Client: What is the starting design, and how does it sit on its target?

Consultant: The target is a bacterial transposase IS200-like domain-containing protein: MSHTYAQNMIHVVFSTKDRRKSISLEFQPKMWAYSAAICKKQGIFVHAVGGMEDHVHFLIQVPPTMALAKAVLAIKSNSSRWANEEGHTFAWQQGCAPFSVSASIVPAVVRYIRDQKAHHRKMSFDEEFLVLLKKHGIEFDPNFVFG

The binder is a nanobody, numbered sequentially along its chain: QVQLQESGGGLVQAGGSLRLSCAASGGTYRINYMAWFRQAPGKAREFAAGIQKYDGEPDYEDSVKGRFTISRDNAKNTMYLQMNSLKPEDTAVYYCAAAHFVFDKGYYPPEFFDYWGKGTQVTVSS

Modelled complex:
Amino acid sequence: MSHTYAQNMIHVVFSTKDRRKSISLEFQPKMWAYSAAICKKQGIFVHAVGGMEDHVHFLIQVPPTMALAKAVLAIKSNSSRWANEEGHTFAWQQGCAPFSVSASIVPAVVRYIRDQKAHHRKMSFDEEFLVLLKKHGIEFDPNFVFG
Amino acid sequence: QVQLQESGGGLVQAGGSLRLSCAASGGTYRINYMAWFRQAPGKAREFAAGIQKYDGEPDYEDSVKGRFTISRDNAKNTMYLQMNSLKPEDTAVYYCAAAHFVFDKGYYPPEFFDYWGKGTQVTVSS
């Protein structure tokens, strides 16, 4: 990749299985830190991590030689395994929502991810997810979007 | 290689002020968060204040809110900690730390931080 000038910034969102509140406020810092360490080992640069008891947001920079699906799988599979090893009953919902991000809006996305708790005082994850899909122009079937 | 160099520590009387500086050098492009930790004699290293690369509210531990102000000059890659109304309990080695990513508001364990300075002593006499 000696002549590739790429900055693949991806806002990735995924929830716990059935949106269970499996990531307690006390557990969140450990889960976020472990997930970032997984990324570091895989060469994925994390700009921000944040979320709620039932979902997580990442802003990551994926190497141009790495498939996006591989990056997400590495985060989800390793963090789920680790959480169960730590004594939590835990699973992620199948699927994810990766959204491309231009460099010019990175600060706004970082702020959005950091302020998740304030954002969700009035809005559920399901509501947030539908807004994100519409904002990014993604067609979806309401009967399948969460399942 | 990112390197962090603290300065501005010293001896000050209770009620006084100090300003700490932390200059970052090397590959600083991917530093998105910087913080001050402090370690009093016989205690664990604990978060005092932090600031992100992007616009946003700084983070403060409750015991320093209203007395300490953290700021950052991105052009100089330098972070500052203005410490006012200092108390003997503020006596500690103050460490600059930097991380590649921003975490949501709350707990900032030392494990988040990829780079650490050597520390600067702050001593507050009664």
């Amino acid at each position: 990749m000696s002549h590739t000038y790429a900055q693949n910034m991806i806002h990735v969102v995924f929830s716990t299985k059935d949106r269970r509140k499996s990531i307690s406020l006390e557990f969140q810092p450990k889960m976020w830190a472990y997930s970032a360490a997984i990324c570091k080992k895989q060469g994925i640069f994390v700009h921000a991590v944040g979320g709620m008891e039932d979902h997580v947001h990442f802003l990551i920079q994926v190497p141009p030689t790495m498939a996006l699906a591989k990056a997400v799988l590495a985060i989800k599979s390793n963090s789920s395994r680790w959480a169960n090893e730590e004594g939590h009953t835990f699973a992620w919902q199948q699927g994810c929502a990766p959204f491309s991000v231009s460099a010019s809006i990175v600060p706004a996305v970082v702020r959005y991810i950091r302020d998740q708790k304030a954002h969700h005082r009035k809005m559920s994850f399901d509501e947030e997810f539908l807004v994100l899909l519409k904002k990014h122009g993604i067609e979806f079937d309401p009967n399948f979007v969460f399942g | 290689q990112v390197q962090l160099q603290e300065s501005g520590g010293g001896l000050v009387q209770a009620g006084g002020s100090l300003r700490l500086s932390c200059a970052a050098s090397g590959g600083t492009y991917r530093i998105n968060y910087m913080a001050w930790f402090r370690q009093a004699p016989g205690k664990a290293r604990e978060f005092a204040a932090g600031i992100q690369k992007y616009d946003g509210e700084p983070d403060y531990e409750d015991s320093v809110k209203g007395r300490f102000t953290i700021s950052r000059d991105n052009a100089k890659n330098t972070m500052y900690l203005q410490m006012n109304s200092l108390k003997p309990e503020d006596t500690a080695v103050y460490y600059c730390a930097a991380a590649h990513f921003v975490f949501d508001k709350g707990y900032y364990p030392p494990e988040f931080f990829d780079y650490w300075g050597k520390g600067t002593q702050v001593t507050v006499s009664s």

Its CDR3 lies along a target strand, with V102 and D104 pairing backbone to backbone with target H47 and V49, and F101 nestled alongside. From CDR2, Y54 covers target V106, P107 and V110 on a helix. All structures and effects on binding here are computed estimates, untested by experiment.

Client: Is Y to I at position 54 bad news for binding?

Consultant: Yes, very bad news, by prediction. The binder's tyrosine rests against target V106, P107 and V110, whereas the isoleucine variant cannot be placed reliably. A short, branched side chain probably cannot cover that nonpolar patch as a ring does.

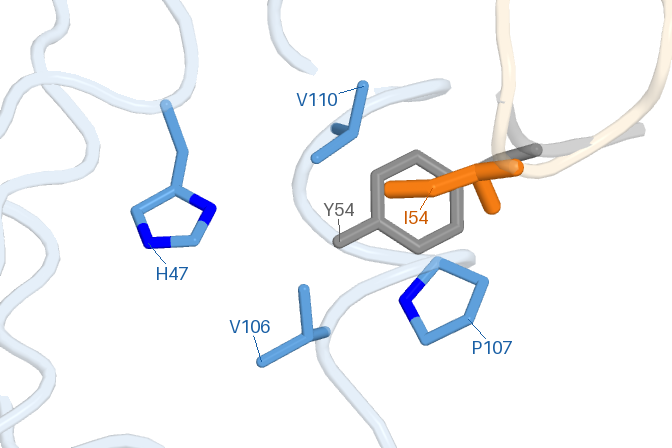
Y to I at position 54, overlaid on the parent's pose near target V106, P107 and V110, with the old side chain gray, the new orange and target residues blue. Here and below, any dashes link polar atoms that lie close in one sampled model; the description keeps to bonds found in a majority of the models.

Client: With Y to F at position 54 and K to F at position 105, does it bind less or more avidly than the parent?

Consultant: Far less avidly, the prediction says, with no dependable pose. Position 54 keeps its ring but loses the hydroxyl, while 105 loses the charge that pairs with target D115. Either could be responsible.

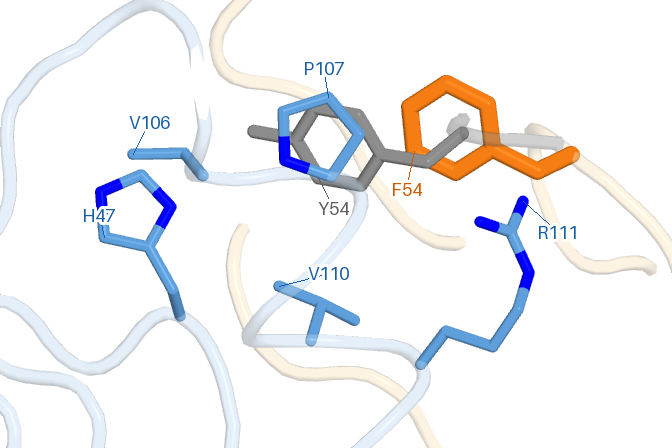
Y to F at position 54, beside target H47, V106, P107 and V110.

Client: Would D to S at position 104 and F to Y at position 112 hurt its grip?

Consultant: No, they are predicted to improve it, and this becomes the parent. In CDR3, S104 retains the bonds to target V49 and G51, though it gives up aspartate's links to W32 and K117. Y112 keeps touching target A33 and adds a hydrogen bond to the P29 backbone. Binder D55 and E57 also gain salt bridges to target R111 and R114. Neither substitution can take sole credit.

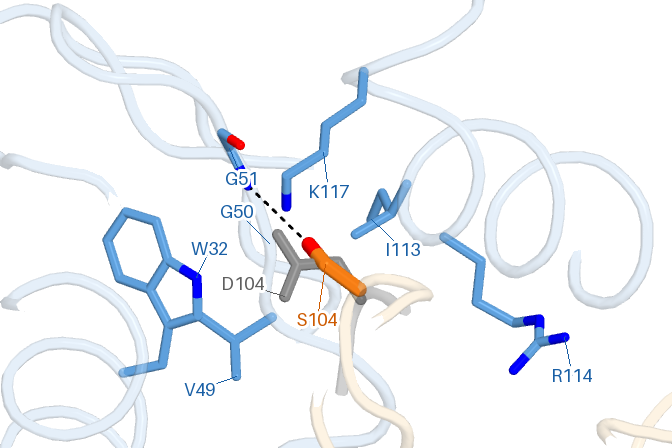
D to S at position 104, among target W32, V49, G51 and K117.

Client: Does affinity rise or fall with R to M at position 30 and Y to L at position 54?

Consultant: Predicted affinity falls sharply, and the pose becomes uncertain. In the parent, R30 of CDR1 leans on target F45, and Y54 now also hydrogen-bonds to target H47. Leucine cannot make that bond, although methionine may share the blame.

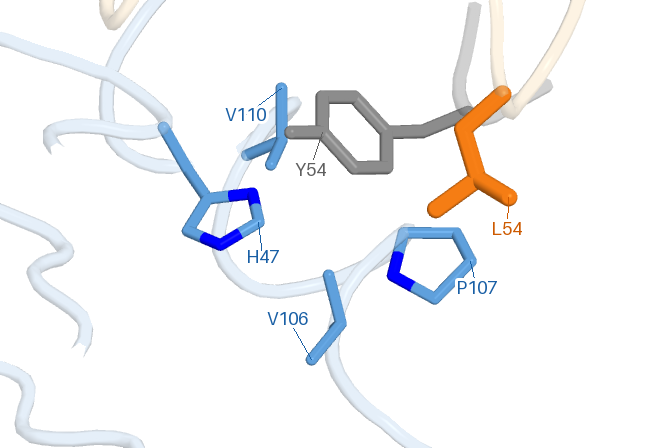
Y to L at position 54, overlaid on the parent's pose near target H47, V106, P107 and V110.

Client: Should V to I at position 102 and Y to L at position 107 go into affinity maturation?

Consultant: No, they seem to undermine modelled binding badly, leaving no trustworthy placement. V102 pairs with the target strand while its side chain meets A48, V110 and R114, so extra bulk might disturb the pairing. Removing Y107's ring from target P29 could matter too.

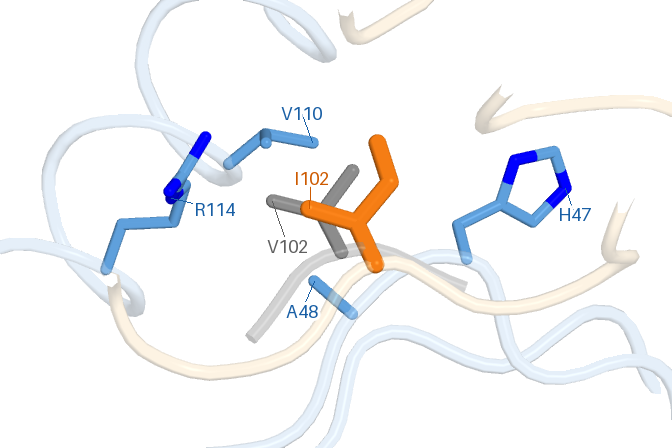
V to I at position 102, near target H47, A48, V110 and R114.

Client: Does F to L at position 103 make a better or a worse binder?

Consultant: A much worse one, by prediction, without a convincing pose. In this parent, F103 only grazes target V49 and R114, so its contacts do not explain the drop.

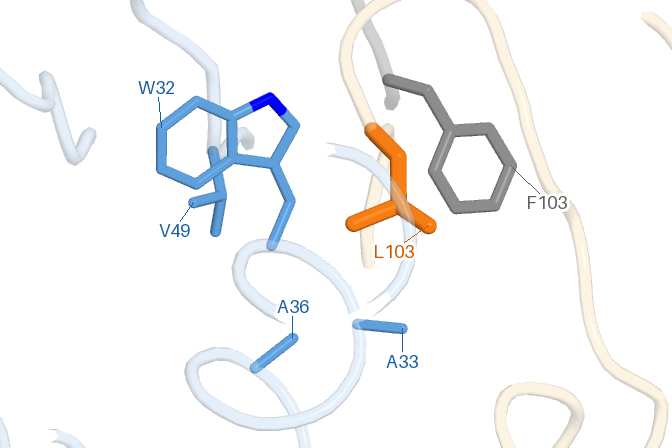
F to L at position 103, near target W32, A33, A36 and V49.

Client: Are Y to L at position 54 and F to H at position 101 bad news?

Consultant: Yes, predicted binding suffers greatly, and no pose is reliable. F101 fits against target A36, V46, H47 and V49, a largely nonpolar site that may suit histidine poorly. But Y54's ring and hydrogen bond go too, so the causes are entangled.

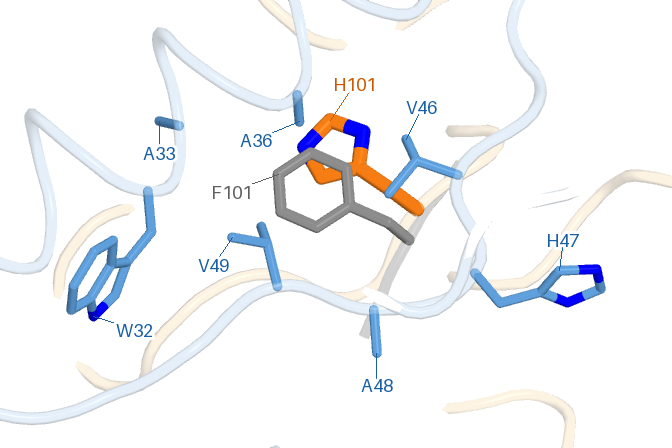
F to H at position 101, among target A36, V46, H47 and V49.

Client: With F to A at position 103, does it bind less or more avidly?

Consultant: More avidly, as modelled, and it becomes the parent. Alanine, like phenylalanine, only brushes target V49 and R114. Elsewhere, binder H100 reaches target F45, while the D55 and E57 salt bridges disappear. The loop may settle differently, but since leucine fares worse than both, size alone is no explanation.

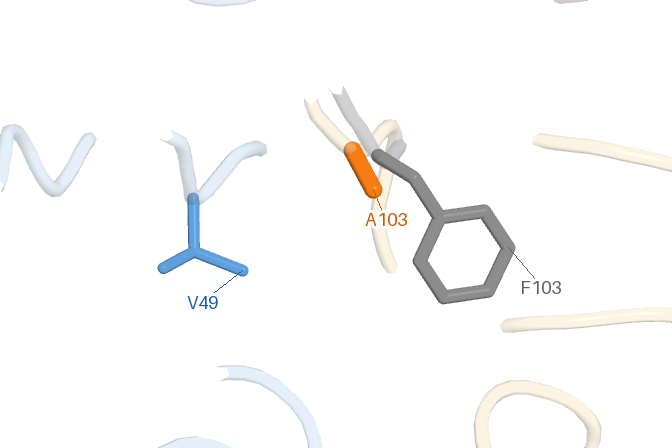
F to A at position 103, beside target V49.

Client: Would F to Y at position 101 and Y to F at position 112 hurt its grip?

Consultant: Yes, they are expected to weaken it greatly, so the parent stays. Y101 keeps the same target neighbours, perhaps at the cost of burying a hydroxyl. F112 loses tyrosine's steady contact with target P29, W32 and A33, and binder Y54 loses its bond to target H47.

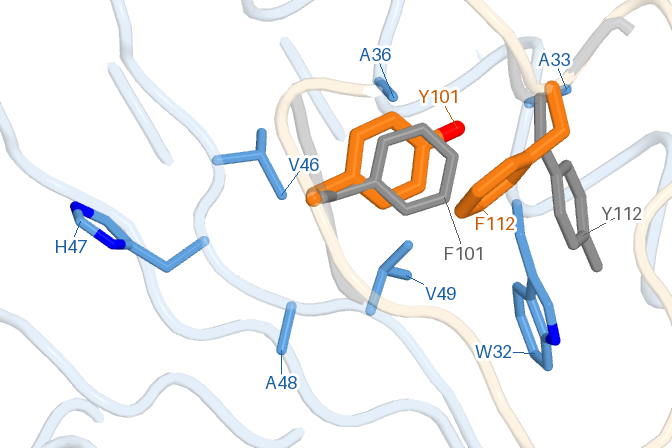
F to Y at position 101 and Y to F at position 112, with target W32, A33, A36 and V49.

Client: Does H to T at position 100 gain or lose affinity?

Consultant: It gains predicted affinity and is carried forward. Both residues touch target F45, and binder K105 picks up a hydrogen bond involving the backbone at target K117. Threonine favors extended backbones, which may help beside the strand pairing.

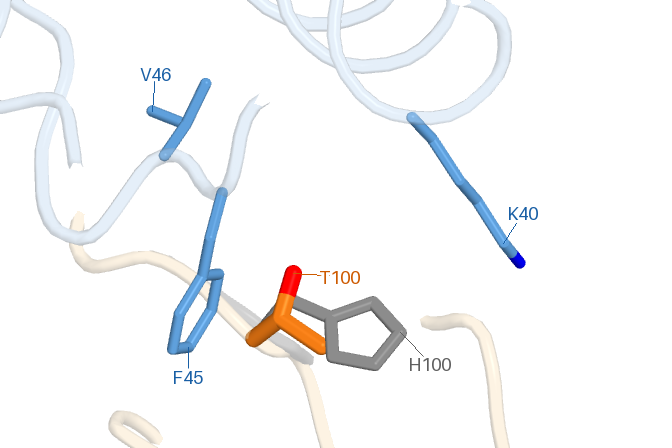
H to T at position 100, near target K40, F45 and V46.

Client: Should K to I at position 105 go into affinity maturation?

Consultant: It is optional; predicted binding seems unaffected, and the parent keeps lysine. K105 bonds to target R114 and K117 but brings its positive charge close to R114's. Isoleucine touches target P29 instead, while binder S104 takes up contacts with R114 and K117. These exchanges apparently balance.

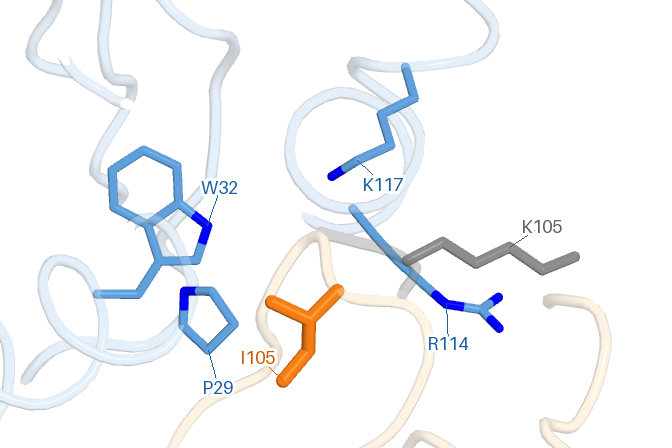
K to I at position 105, with target P29, W32, R114 and K117.

Client: Do A to V at position 103 and P to Q at position 109 make a better or a worse binder?

Consultant: A far worse one, according to the prediction. Valine still makes only glancing contact, while glutamine loses proline's hold on target P29. Proline also restrains the backbone, so CDR3 may loosen, though valine's part is unresolved.

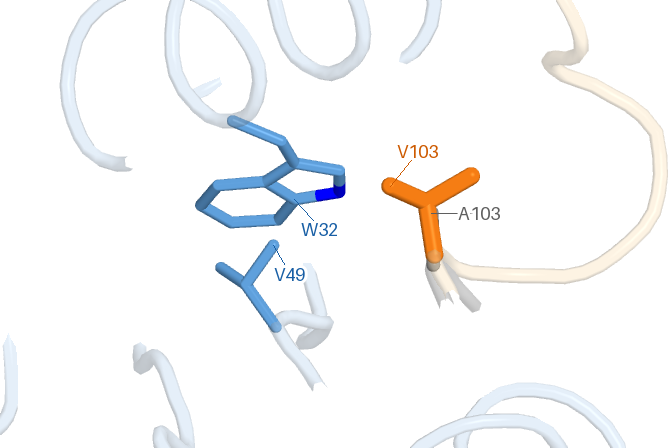
A to V at position 103, near target W32 and V49.

Client: Are T to S at position 100 and F to I at position 101 bad news?

Consultant: Yes, the predicted loss is large, with no settled pose. The pair removes a methyl group from the residue touching target F45, and the ring lying against A36, V46, H47 and V49. Poorer filling of this surface is a plausible cause.

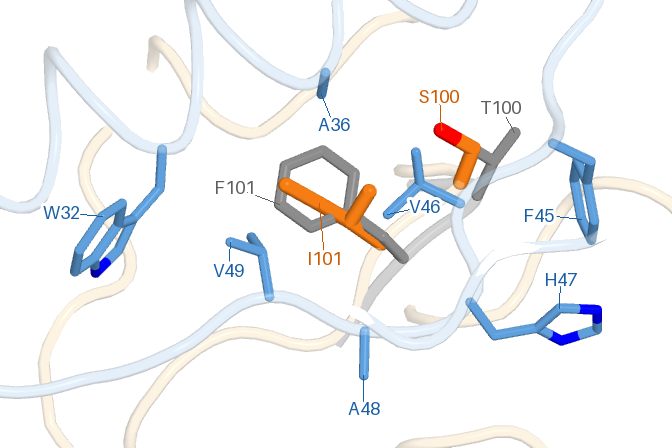
T to S at position 100 and F to I at position 101, with target A36, F45, V46 and V49.

Client: With N to R at position 32, does it bind less or more avidly?

Consultant: Less avidly, in the model, so it is dropped. This CDR1 asparagine hardly reaches target F45 and H47, whereas arginine lies against H47 and hydrogen-bonds to it. The added contact does not explain the decline.

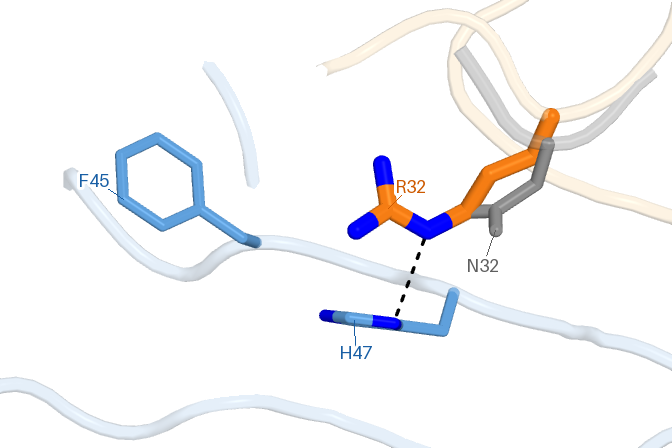
N to R at position 32, beside target F45 and H47.

Client: Would V to Y at position 102 and K to D at position 105 hurt its grip?

Consultant: Yes, they are predicted to weaken it severely. Y102 keeps the strand pairing but trades target V110 for A48. D105 gains a salt bridge to target K117 and a hydrogen bond to W32, yet lets go of R114. Binder D59 also loses its salt bridge to R114, and F101 slips off target V49, suggesting a disturbed fit.

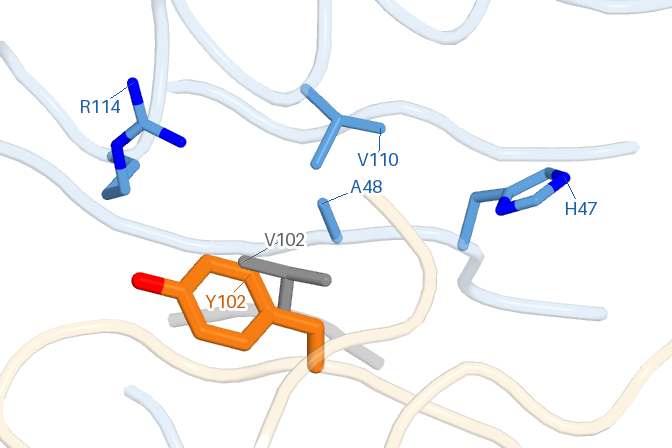
V to Y at position 102, near target H47, A48, V110 and R114.

Client: Is affinity gained or lost with S to T at position 104 and K to R at position 105?

Consultant: It is gained, by prediction, and both are kept. T104 preserves the pairing with target V49, adds contact with G50 and K117, and hydrogen-bonds to the G51 and I113 backbones. R105 repeats lysine's contacts. That hints at threonine, but neither is tested alone.

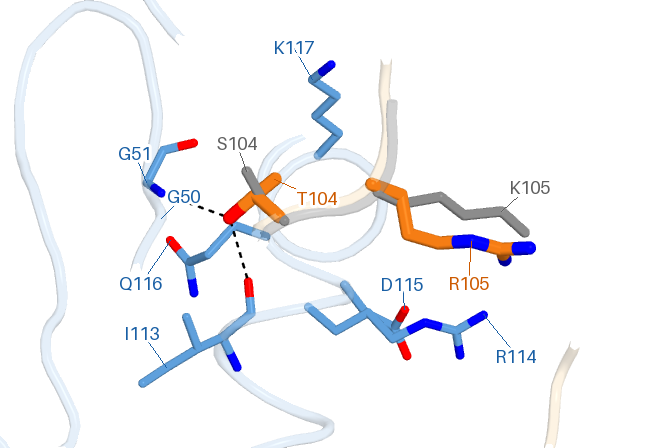
S to T at position 104 and K to R at position 105, with target G50, G51, I113, R114 and K117.

Client: Which design is best overall?

Consultant: The one from that last step: QVQLQESGGGLVQAGGSLRLSCAASGGTYRINYMAWFRQAPGKAREFAAGIQKYDGEPDYEDSVKGRFTISRDNAKNTMYLQMNSLKPEDTAVYYCAAATFVATRGYYPPEYFDYWGKGTQVTVSS

It carries T100, A103, T104, R105 and Y112, all in CDR3. Its modelled interface is confident, and it is predicted to bind far better than the start.

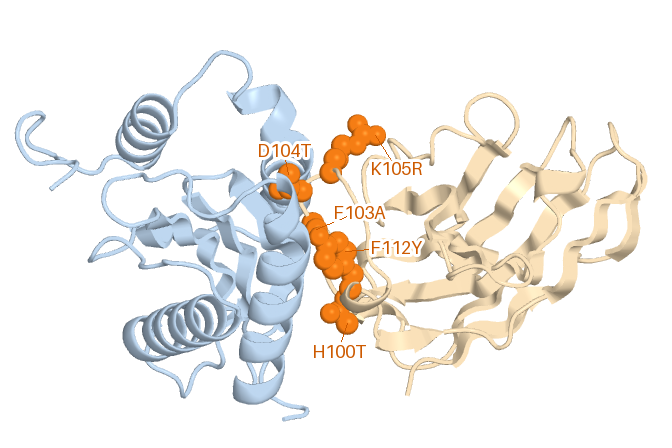
The whole final complex, with the target pale blue, the binder pale orange and side chains that differ from the start as orange spheres.

Client: What does this target want from a binder?

Consultant: The predictions favor a CDR3 that pairs with the target strand at H47 and V49, using compact valine at binder position 102 and a small hydroxyl-bearing residue at 104. Around it, they favor threonine at 100 against target F45, phenylalanine at 101 against A36, V46 and V49, and alanine at 103. Binder Y54 covers the target's V106, P107 and V110 patch; Y107, P109 and Y112 gather around target P29; and acidic D59 and D114 meet target R114 and K40. Position 105 accommodates lysine, isoleucine or, alongside T104, arginine.

They disfavor isoleucine at 54, leucine at 103 and arginine at 32. Other replacements of Y54, changes to F101 and larger residues at 102 also look risky, though that evidence comes only from paired substitutions.